# Reshaping a nanobody against flavoredoxin

The site on flavoredoxin posed a mixed chemical problem. Acidic and basic side chains lay among nonpolar ones and stretches of exposed backbone, so a binder had to cover greasy surface without leaving buried polar groups short of partners. No experimental measurements entered this work: structures and binding outcomes alike were computational predictions.

The target sequence: MPAKKTTETQTQAHSIDVQTETCAPEKTTGPDDFKSLGISTNAHVTPVWVIGTYDKAGRADAMTAAWAGVANSAPASIFVAIRPGRYTYENIMERREFTVCIPSEEYAKHADYLGIESGRETDKFAAAGLTPVRAGKTNAPYVKEFPMYLACKLKDRMNLGSHFVIIGEIMDVCVQEKMLDADGKVDLEKMKPLVYAPDSMKYFGVGDEIGRAFNIGKEFKKQKSDD

The starting nanobody: EVQLVESGGGLVQPGGSLRLSCAASGFTFKRSDFSWVRQAPGKGLEWIGRIFVRDILNYNPSLKSLVTISRDNSKNTLYLQMNSLRAEDTATYYCAKDEIDDSEDEFLLPPEYYWGQGTTVTVSS

Predicted complex (target, then binder):
């Protein structure tokens, strides 16, 4: 019997479709009303991070990951969700050290390529014309052409099913000097990082600055009355 | 054409053991990830576990002590060993292949699967 392809998110609700009763029809939906899109991972938006690792033989590899972010402040930590058995996952388990590299917009095609092909049989740095450099605080490569990297050590992992969430303790944050403003802060107008929209499968840049955090919202604060 | 054929089902006594097989063809077996999934009568699908390339394993925690997943790349065959079987383990057992193999790195869409036709296991005195 030929196998059949199906789309599934590993849920356990399959095979029961007794339509005993549907939700009431949505009769009057306006543009401001909500529509259910069902269960998915389309939590807009995500970063576009590139994970740098050395393999067992010491060869540099890089893999784009979007299911990632900051996980903890003390110790400073990030997470990255990776399928087990992927080359980057194997390298992290073997080496226990990796980088998180953050590309600029001009490297969108490179970041996209790094998320497509496995480095198991291909030197992806060479294929993309990118330069691996050993990080200062971890034995892992960063991408010379990208404006920023985090040097990370494996702290923990969590088995969620299809993916492991890898926890990396941040050992250093490094940025190209030209990406700093006059106050020594990272300037996103110079750095021009990418974000990813999973539903449409598109990369975007960041937009204009909207306002200072922990400040522009103060207009809604009210003084307590004296009682 | 991807083909997955389960076998080894049948009647087994409570406390017994059984090994299911999934014969695969139409793709590069050793570069693929697989799952075992079961469906008890009148119930939904229950994921038993996954075996990834290089034999990395993920088991449903509630079943981990009862099952072992393995594969033989030379025979293009996936296995499910079940021990200490109980009546509640009566189900149709399916193997499933992840559409994406190890020639692709991380891709952000939910995984898609090819499914076998299933083999029935009945645990009864």
């Amino acid at each position: 019997m030929p196998a059949k392809k199906t789309t599934e998110t590993q849920t356990q609700a399959h095979s029961i479709d007794v339509q005993t009763e549907t939700c009431a029809p949505e009769k009057t939906t306006g543009p401001d009303d909500f529509k259910s899109l069902g269960i998915s991972t389309n939590a807009h938006v995500t970063p576009v991070w590139v994970i740098g690792t050395y393999d067992k033989a010491g060869r540099a590899d890089a893999m784009t990951a979007a299911w990632a972010g900051v996980a903890n402040s003390a110790p400073a930590s990030i997470f990255v969700a990776i399928r087990p058995g992927r080359y980057t996952y194997e390298n992290i388990m073997e080496r226990r050290e990796f980088t998180v590299c953050i590309p600029s917009e001009e490297y969108a095609k490179h970041a996209d390529y790094l998320g497509i092909e496995s480095g198991r049989e291909t030197d992806k740095f060479a294929a993309a014309g990118l330069t691996p450099v050993r990080a200062g605080k971890t034995n892992a490569p960063y991408v010379k052409e990208f404006p920023m990297y985090l040097a990370c050590k494996l702290k923990d992992r969590m088995n969620l099913g299809s993916h492991f969430v890898i926890i990396g303790e941040i050992m250093d944050v490094c940025v190209q000097e030209k990406m700093l403003d006059a106050d020594g802060k990272v300037d996103l107008e110079k750095m021009k990082p990418l974000v990813y929209a999973p539903d449409s499968m598109k990369y975007f840049g960041v937009g204009d600055e909207i306002g200072r955090a922990f400040n522009i919202g103060k207009e809604f604060k009210k003084q307590k009355s004296d009682d | 054409e991807v083909q997955l054929v389960e076998s080894g089902g049948g009647l087994v006594q409570p406390g017994g053991s059984l090994r299911l097989s999934c014969a695969a063809s139409g793709f590069t077996f050793k570069r693929s990830d697989f799952s075992w999934v079961r469906q008890a009568p009148g119930k939904g699908l229950e994921w038993i576990g996954r075996i990834f390339v290089r034999d990395i394993l993920n088991y449903n925690p509630s079943l981990k002590s009862l099952v072992t997943i393995s594969r033989d790349n030379s025979k293009n065959t996936l296995y499910l060993q079940m021990n200490s079987l109980r009546a509640e383990d009566t189900a149709t057992y399916y193997c499933a292949k992840d559409e994406i193999d190890d020639s692709e790195d991380e891709f952000l869409l939910p995984p898609e699967y090819y499914w076998g036709q299933g083999t029935t296991v009945t645990v009864s005195s």

Numbering runs sequentially along each chain, not by an antibody scheme. Of the nanobody's binding loops, CDR1 reached target R86 and E121, CDR2 lay near target P84 and N159, and the long, acidic CDR3 met target K5, R83, R120 and K124. Each round began from the best design so far, the working design.

## Round 1: R31H/N58S

If tested, R31H/N58S was expected to come out behind the starting design. In CDR1, binder R31 had formed a salt bridge with target E121, while in CDR2, N58 had hydrogen-bonded to target N159 and rested against G161. The variant could not be placed reliably on the target, and this pair alone could not tell us which substitution was responsible. The starting design stayed.

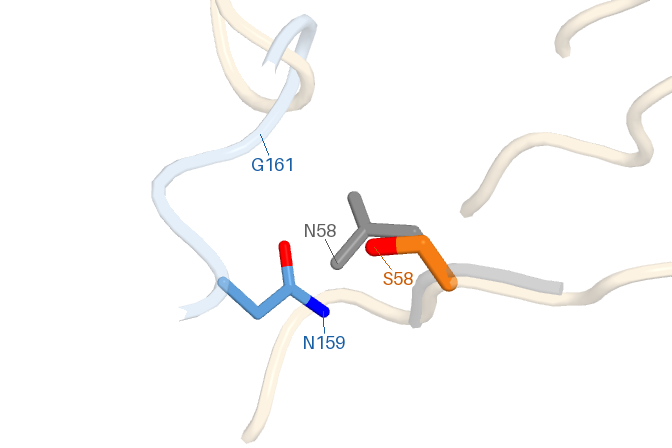
N58S laid onto the earlier design's pose, with the old side chain gray, the new one orange, and target N159 and G161 blue. These views use one predicted model apiece and draw its polar contacts as dashes; the discussion ignores those that don't recur across predictions.

## Round 2: N58S

Swapped in alone, N58S boosted predicted binding. Serine kept the hydrogen bond to target N159 while giving up asparagine's packing against N159 and G161. Perhaps the shorter side chain supplied the same polar link with less crowding. N58S joined the working design, and by comparison R31H looked like the liability in round 1.

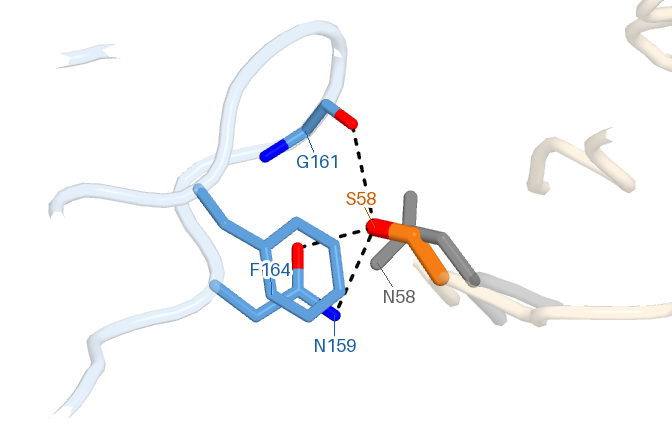
N58S beside target N159, G161 and F164.

## Round 3: L108P/E112K

The computed effect of L108P/E112K on binding was strongly unfavorable. In CDR3, L108 had leaned on target Y196, and E112 had contacted target T7 and paired with K5. No trustworthy pose emerged. Proline may have distorted the loop, or lysine may have been repelled by target K5, but the effects could not be separated. Neither was kept.

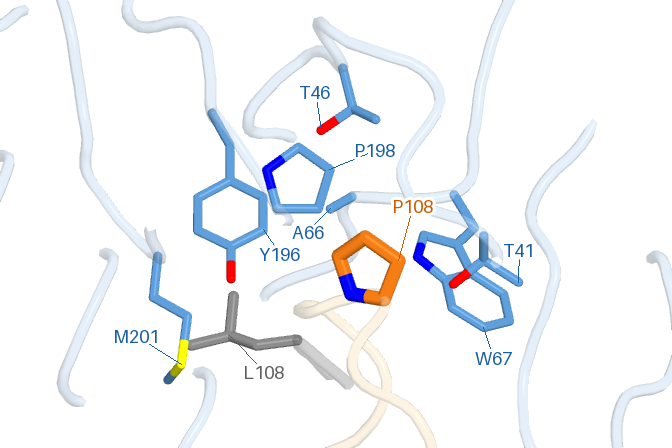
L108P laid onto the earlier design's pose, near target A66, W67, Y196 and M201.

## Round 4: F52N/L108Y

The binder carrying F52N/L108Y was predicted to underperform the working design by a wide margin. F52 in CDR2 had covered target P84 and S162, a job for which small, polar asparagine seemed poorly suited. Tyrosine at binder position 108 added both a ring and a hydroxyl. Without a dependable structure, either substitution could have caused the loss, and both were dropped.

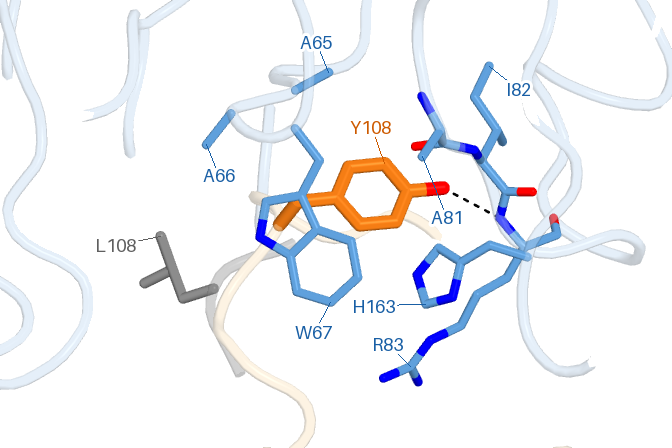
L108Y among target residues including A66, W67, R83 and H163.

## Round 5: R31D/L108G

In a test, R31D/L108G would be expected to trail the working design. Aspartate reversed the charge that had faced target E121, and glycine removed the side chain that had met target Y196. Either might have mattered, but the variant's placement was too uncertain to say, and the pair was discarded.

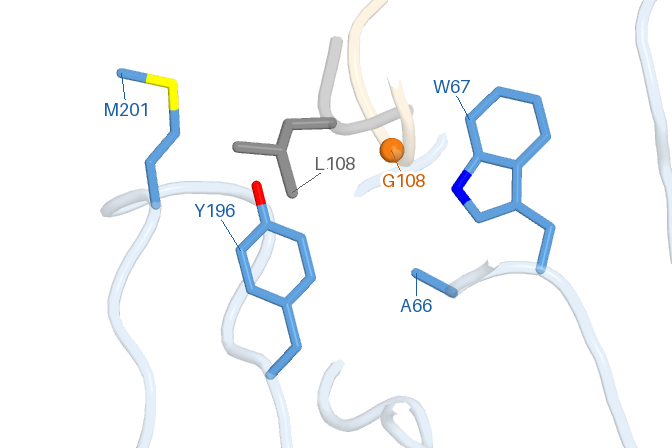
L108G with target A66, W67, Y196 and M201.

## Round 6: E106F/L108F

Introduced into the working design, E106F/L108F greatly strengthened modelled binding. Binder E106 had only grazed target R83, G115 and I116; F106 settled against I116 and made a backbone-to-backbone hydrogen bond with G115. Where L108 had reached just target Y196, F108 spread across T64, A65, A66, W67 and Y196.

Elsewhere, binder I56 gained contact with target F164, and binder F107 with target M63 and I82, while binder D102 lost its packing against target R120. The new rings plausibly buried more nonpolar surface, though this round could not divide the credit. Both were carried forward.

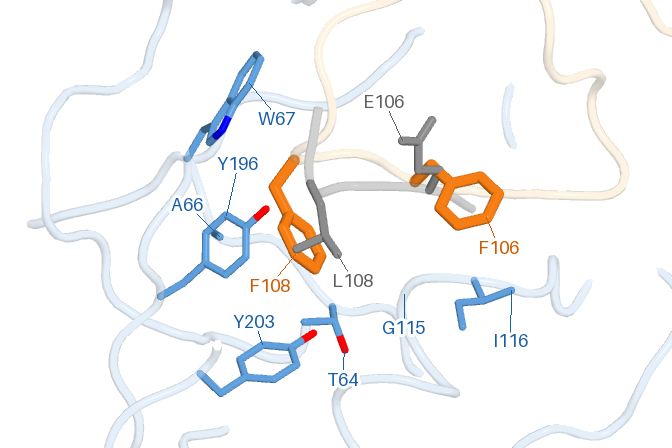
E106F/L108F with target T64, A66, W67, G115, I116 and Y196.

## Round 7: R31N/F107H

For R31N/F107H, the predicted effect on binding was strongly favorable. By now binder R31 scarcely reached target E121, and N31 made no lasting contact. In CDR3, H107 preserved phenylalanine's packing against target M63, I82, R83 and R86, along with its backbone hydrogen bond to H163, and added a hydrogen bond to the backbone of R83. Binder D105 also gained contact with target G115.

Histidine offered a flat ring with polar nitrogens, which seemed to suit a place where nonpolar side chains met exposed backbone. Still, neither substitution was tried alone, and the contacts did not explain why position 31 accepted asparagine here but apparently not histidine earlier. Both entered the working design.

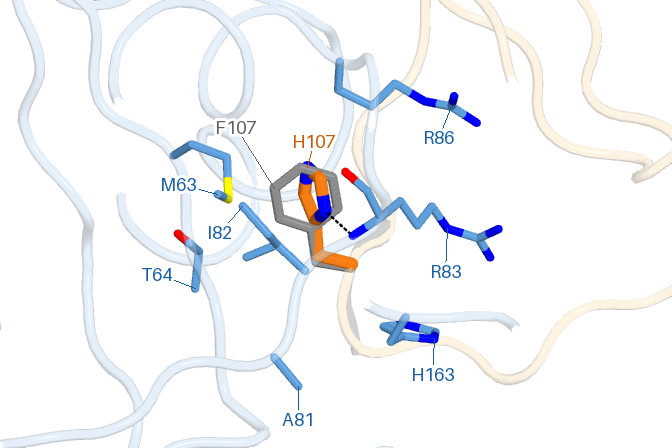
F107H with target M63, I82, R83, R86 and H163.

## Round 8: R50K

Put to a test, R50K was expected to fall far behind the working design. R50 in CDR2 had lain against target G161 and S162, which lysine merely brushed. Packing also vanished between binder R54, I100 and D105 and target E90, R83 and G115, respectively, although D105 picked up target S118. Since the charge was unchanged, arginine's reach and flat guanidinium group were probably what counted. R50 stayed.

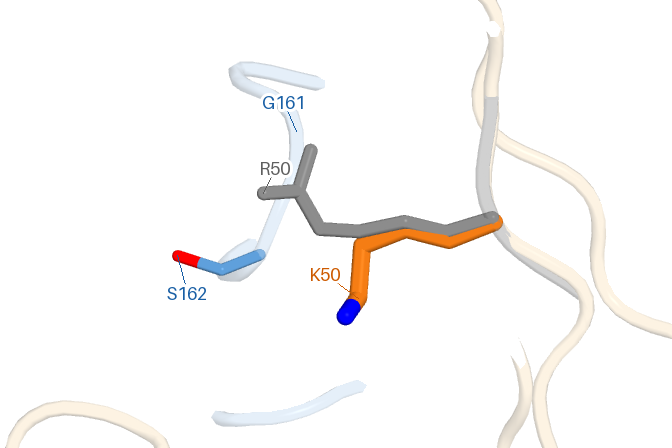
R50K beside target G161 and S162.

## Round 9: S58N/S103Y

Placed in the working design, S58N/S103Y severely impaired predicted binding. Binder S58 had hydrogen-bonded to target N159 and by now touched G161, while S103 in CDR3 had bonded backbone to backbone with target S118. No reliable pose was found. Undoing round 2 probably cost something, and a bulky tyrosine may have disturbed the backbone pairing. Both serines were retained.

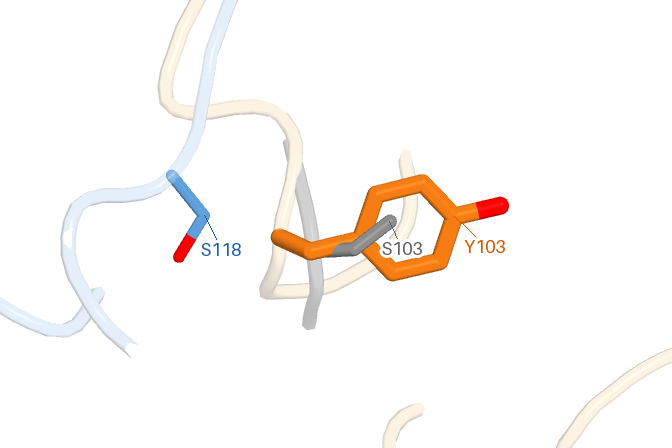
S103Y beside target S118.

## Round 10: D102Y/F108S

The calculated effect of D102Y/F108S on binding was heavily unfavorable. These CDR3 substitutions removed the charge that had paired with target R120 and the ring that had covered the patch around target W67 and Y196. Either loss could have hurt, and the variant's own contacts remained uncertain. Neither went forward.

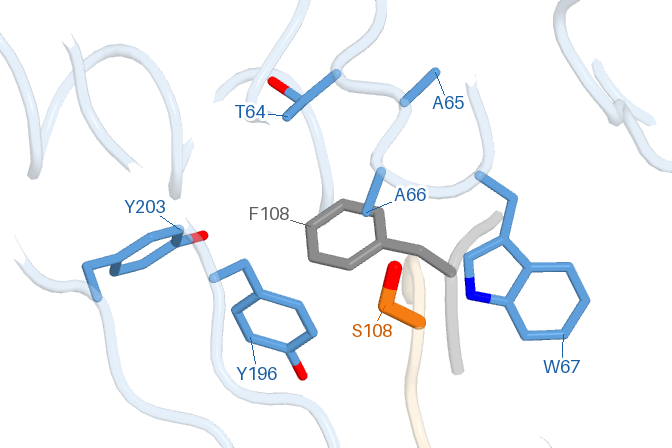
F108S with target T64, A65, A66, W67 and Y196.

## Round 11: E112Y/Y114R

With E112Y/Y114R, the binder fell well short of the working design in modelled binding. Near the end of CDR3, E112 had touched target T7, whereas Y112 found no stable partner. Binder Y114 had rested on target K5, and arginine now put a positive charge beside that lysine. The pose shifted, and contacts with target F164, S118 and R86 were lost. Repulsion was a plausible contributor, though not an isolated one, and the pair was rejected.

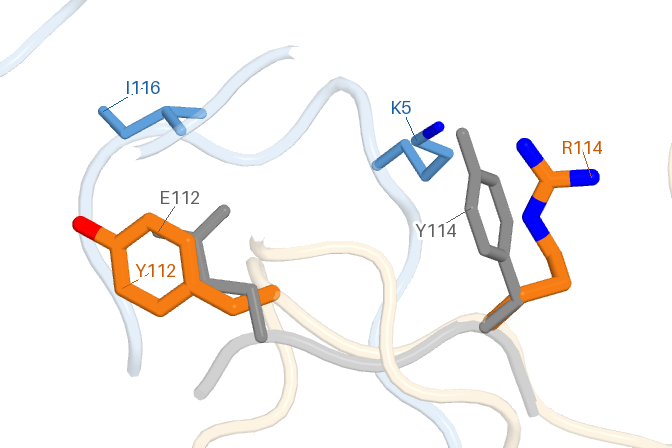
E112Y/Y114R near target K5 and I116, with the old binder laid onto the new pose.

## Round 12: L57Y/L109W

Had L57Y/L109W been tested, it would have been expected to finish far behind the working design. Both leucines had made backbone hydrogen bonds, L57 in CDR2 to target N159 and L109 in CDR3 to target R83. In a shifted pose, Y57 only skimmed target N159 and F164, W109 lay against target M201, and binder I100, E104 and D105 lost contacts. The larger side chains may have pulled the backbone away from its partners. The leucines stayed.

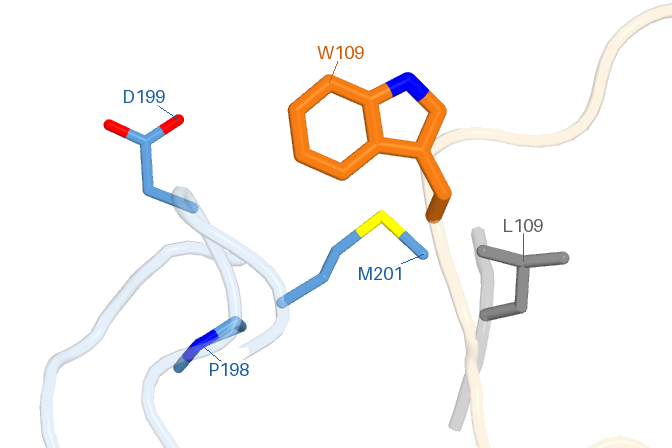
L109W with target P198, D199 and M201.

## Round 13: F108G

On its own, F108G sharply weakened computed binding. Phenylalanine's broad coverage dwindled to glancing contact with target A66, W67 and Y196. Binder I100 lost target R83, and binder D105 lost both target G115 and its salt bridge with K124. This single substitution isolated the value of F108, whose ring probably both covered the patch and steadied the surrounding loop. F108 was kept.

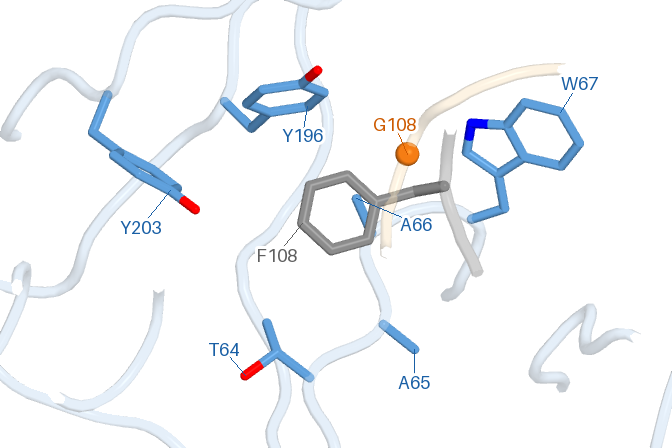
F108G with target T64, A65, A66, W67 and Y196.

## Round 14: F108R/Y113P

The binder bearing F108R/Y113P was predicted to bind far less well than the working design. Y113 in CDR3 had touched target E8 and paired its backbone with that of target T6. The nanobody adopted a different pose, in which neither new residue held a consistent contact. Arginine likely suited the largely nonpolar patch around target W67 poorly, and proline lacked a backbone hydrogen to donate, but their shares were unknown. Neither was adopted.

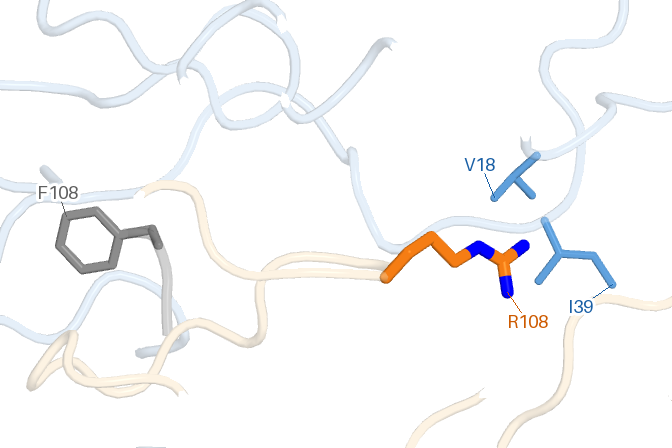
F108R near target V18 and I39, with the old binder laid onto the new pose.

## The resulting design: R31N/N58S/E106F/F107H/L108F

The best design overall came from round 7. Its predicted binding was far better than the starting nanobody's, and its interface was modelled with confidence.

Its sequence: EVQLVESGGGLVQPGGSLRLSCAASGFTFKNSDFSWVRQAPGKGLEWIGRIFVRDILSYNPSLKSLVTISRDNSKNTLYLQMNSLRAEDTATYYCAKDEIDDSEDFHFLPPEYYWGQGTTVTVSS

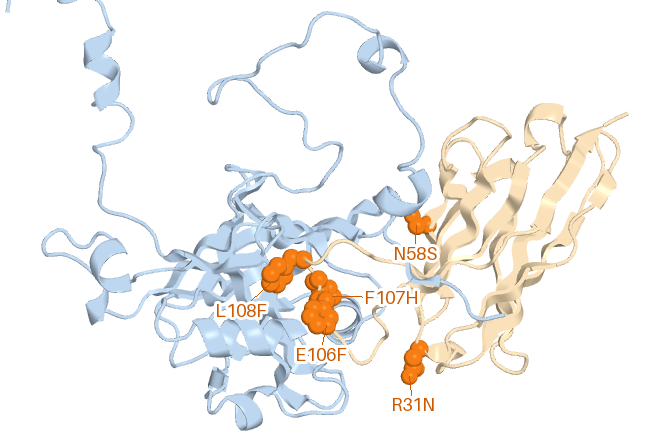
The whole final complex, with the target pale blue, the binder pale orange, and side chains that differ from the start as orange spheres.

## What this target wanted

So what did the predictions favor? At the center of CDR3, they favored rings matched to their surroundings: F106 against target I116, a hydrogen-bonding H107 beside the backbone of target R83, and F108 across the patch around target W67 and Y196. Of these, only F108 was examined alone. In CDR2, single substitutions supported arginine over lysine at position 50 and a small serine over asparagine at 58.

Around that core, binder D33, D98, E99, D102 and D105 paired with target R86, R83, K5, R120 and K124, respectively, although none was varied alone. The predictions argued most directly against stripping away F108 or shortening R50. More tentatively, because these came in pairs, they disfavored positive charge near target K5, new prolines in CDR3, loss of the ring at binder position 52, and bulky aromatics at binder positions 57, 103 and 109, where the backbone made the hydrogen bonds.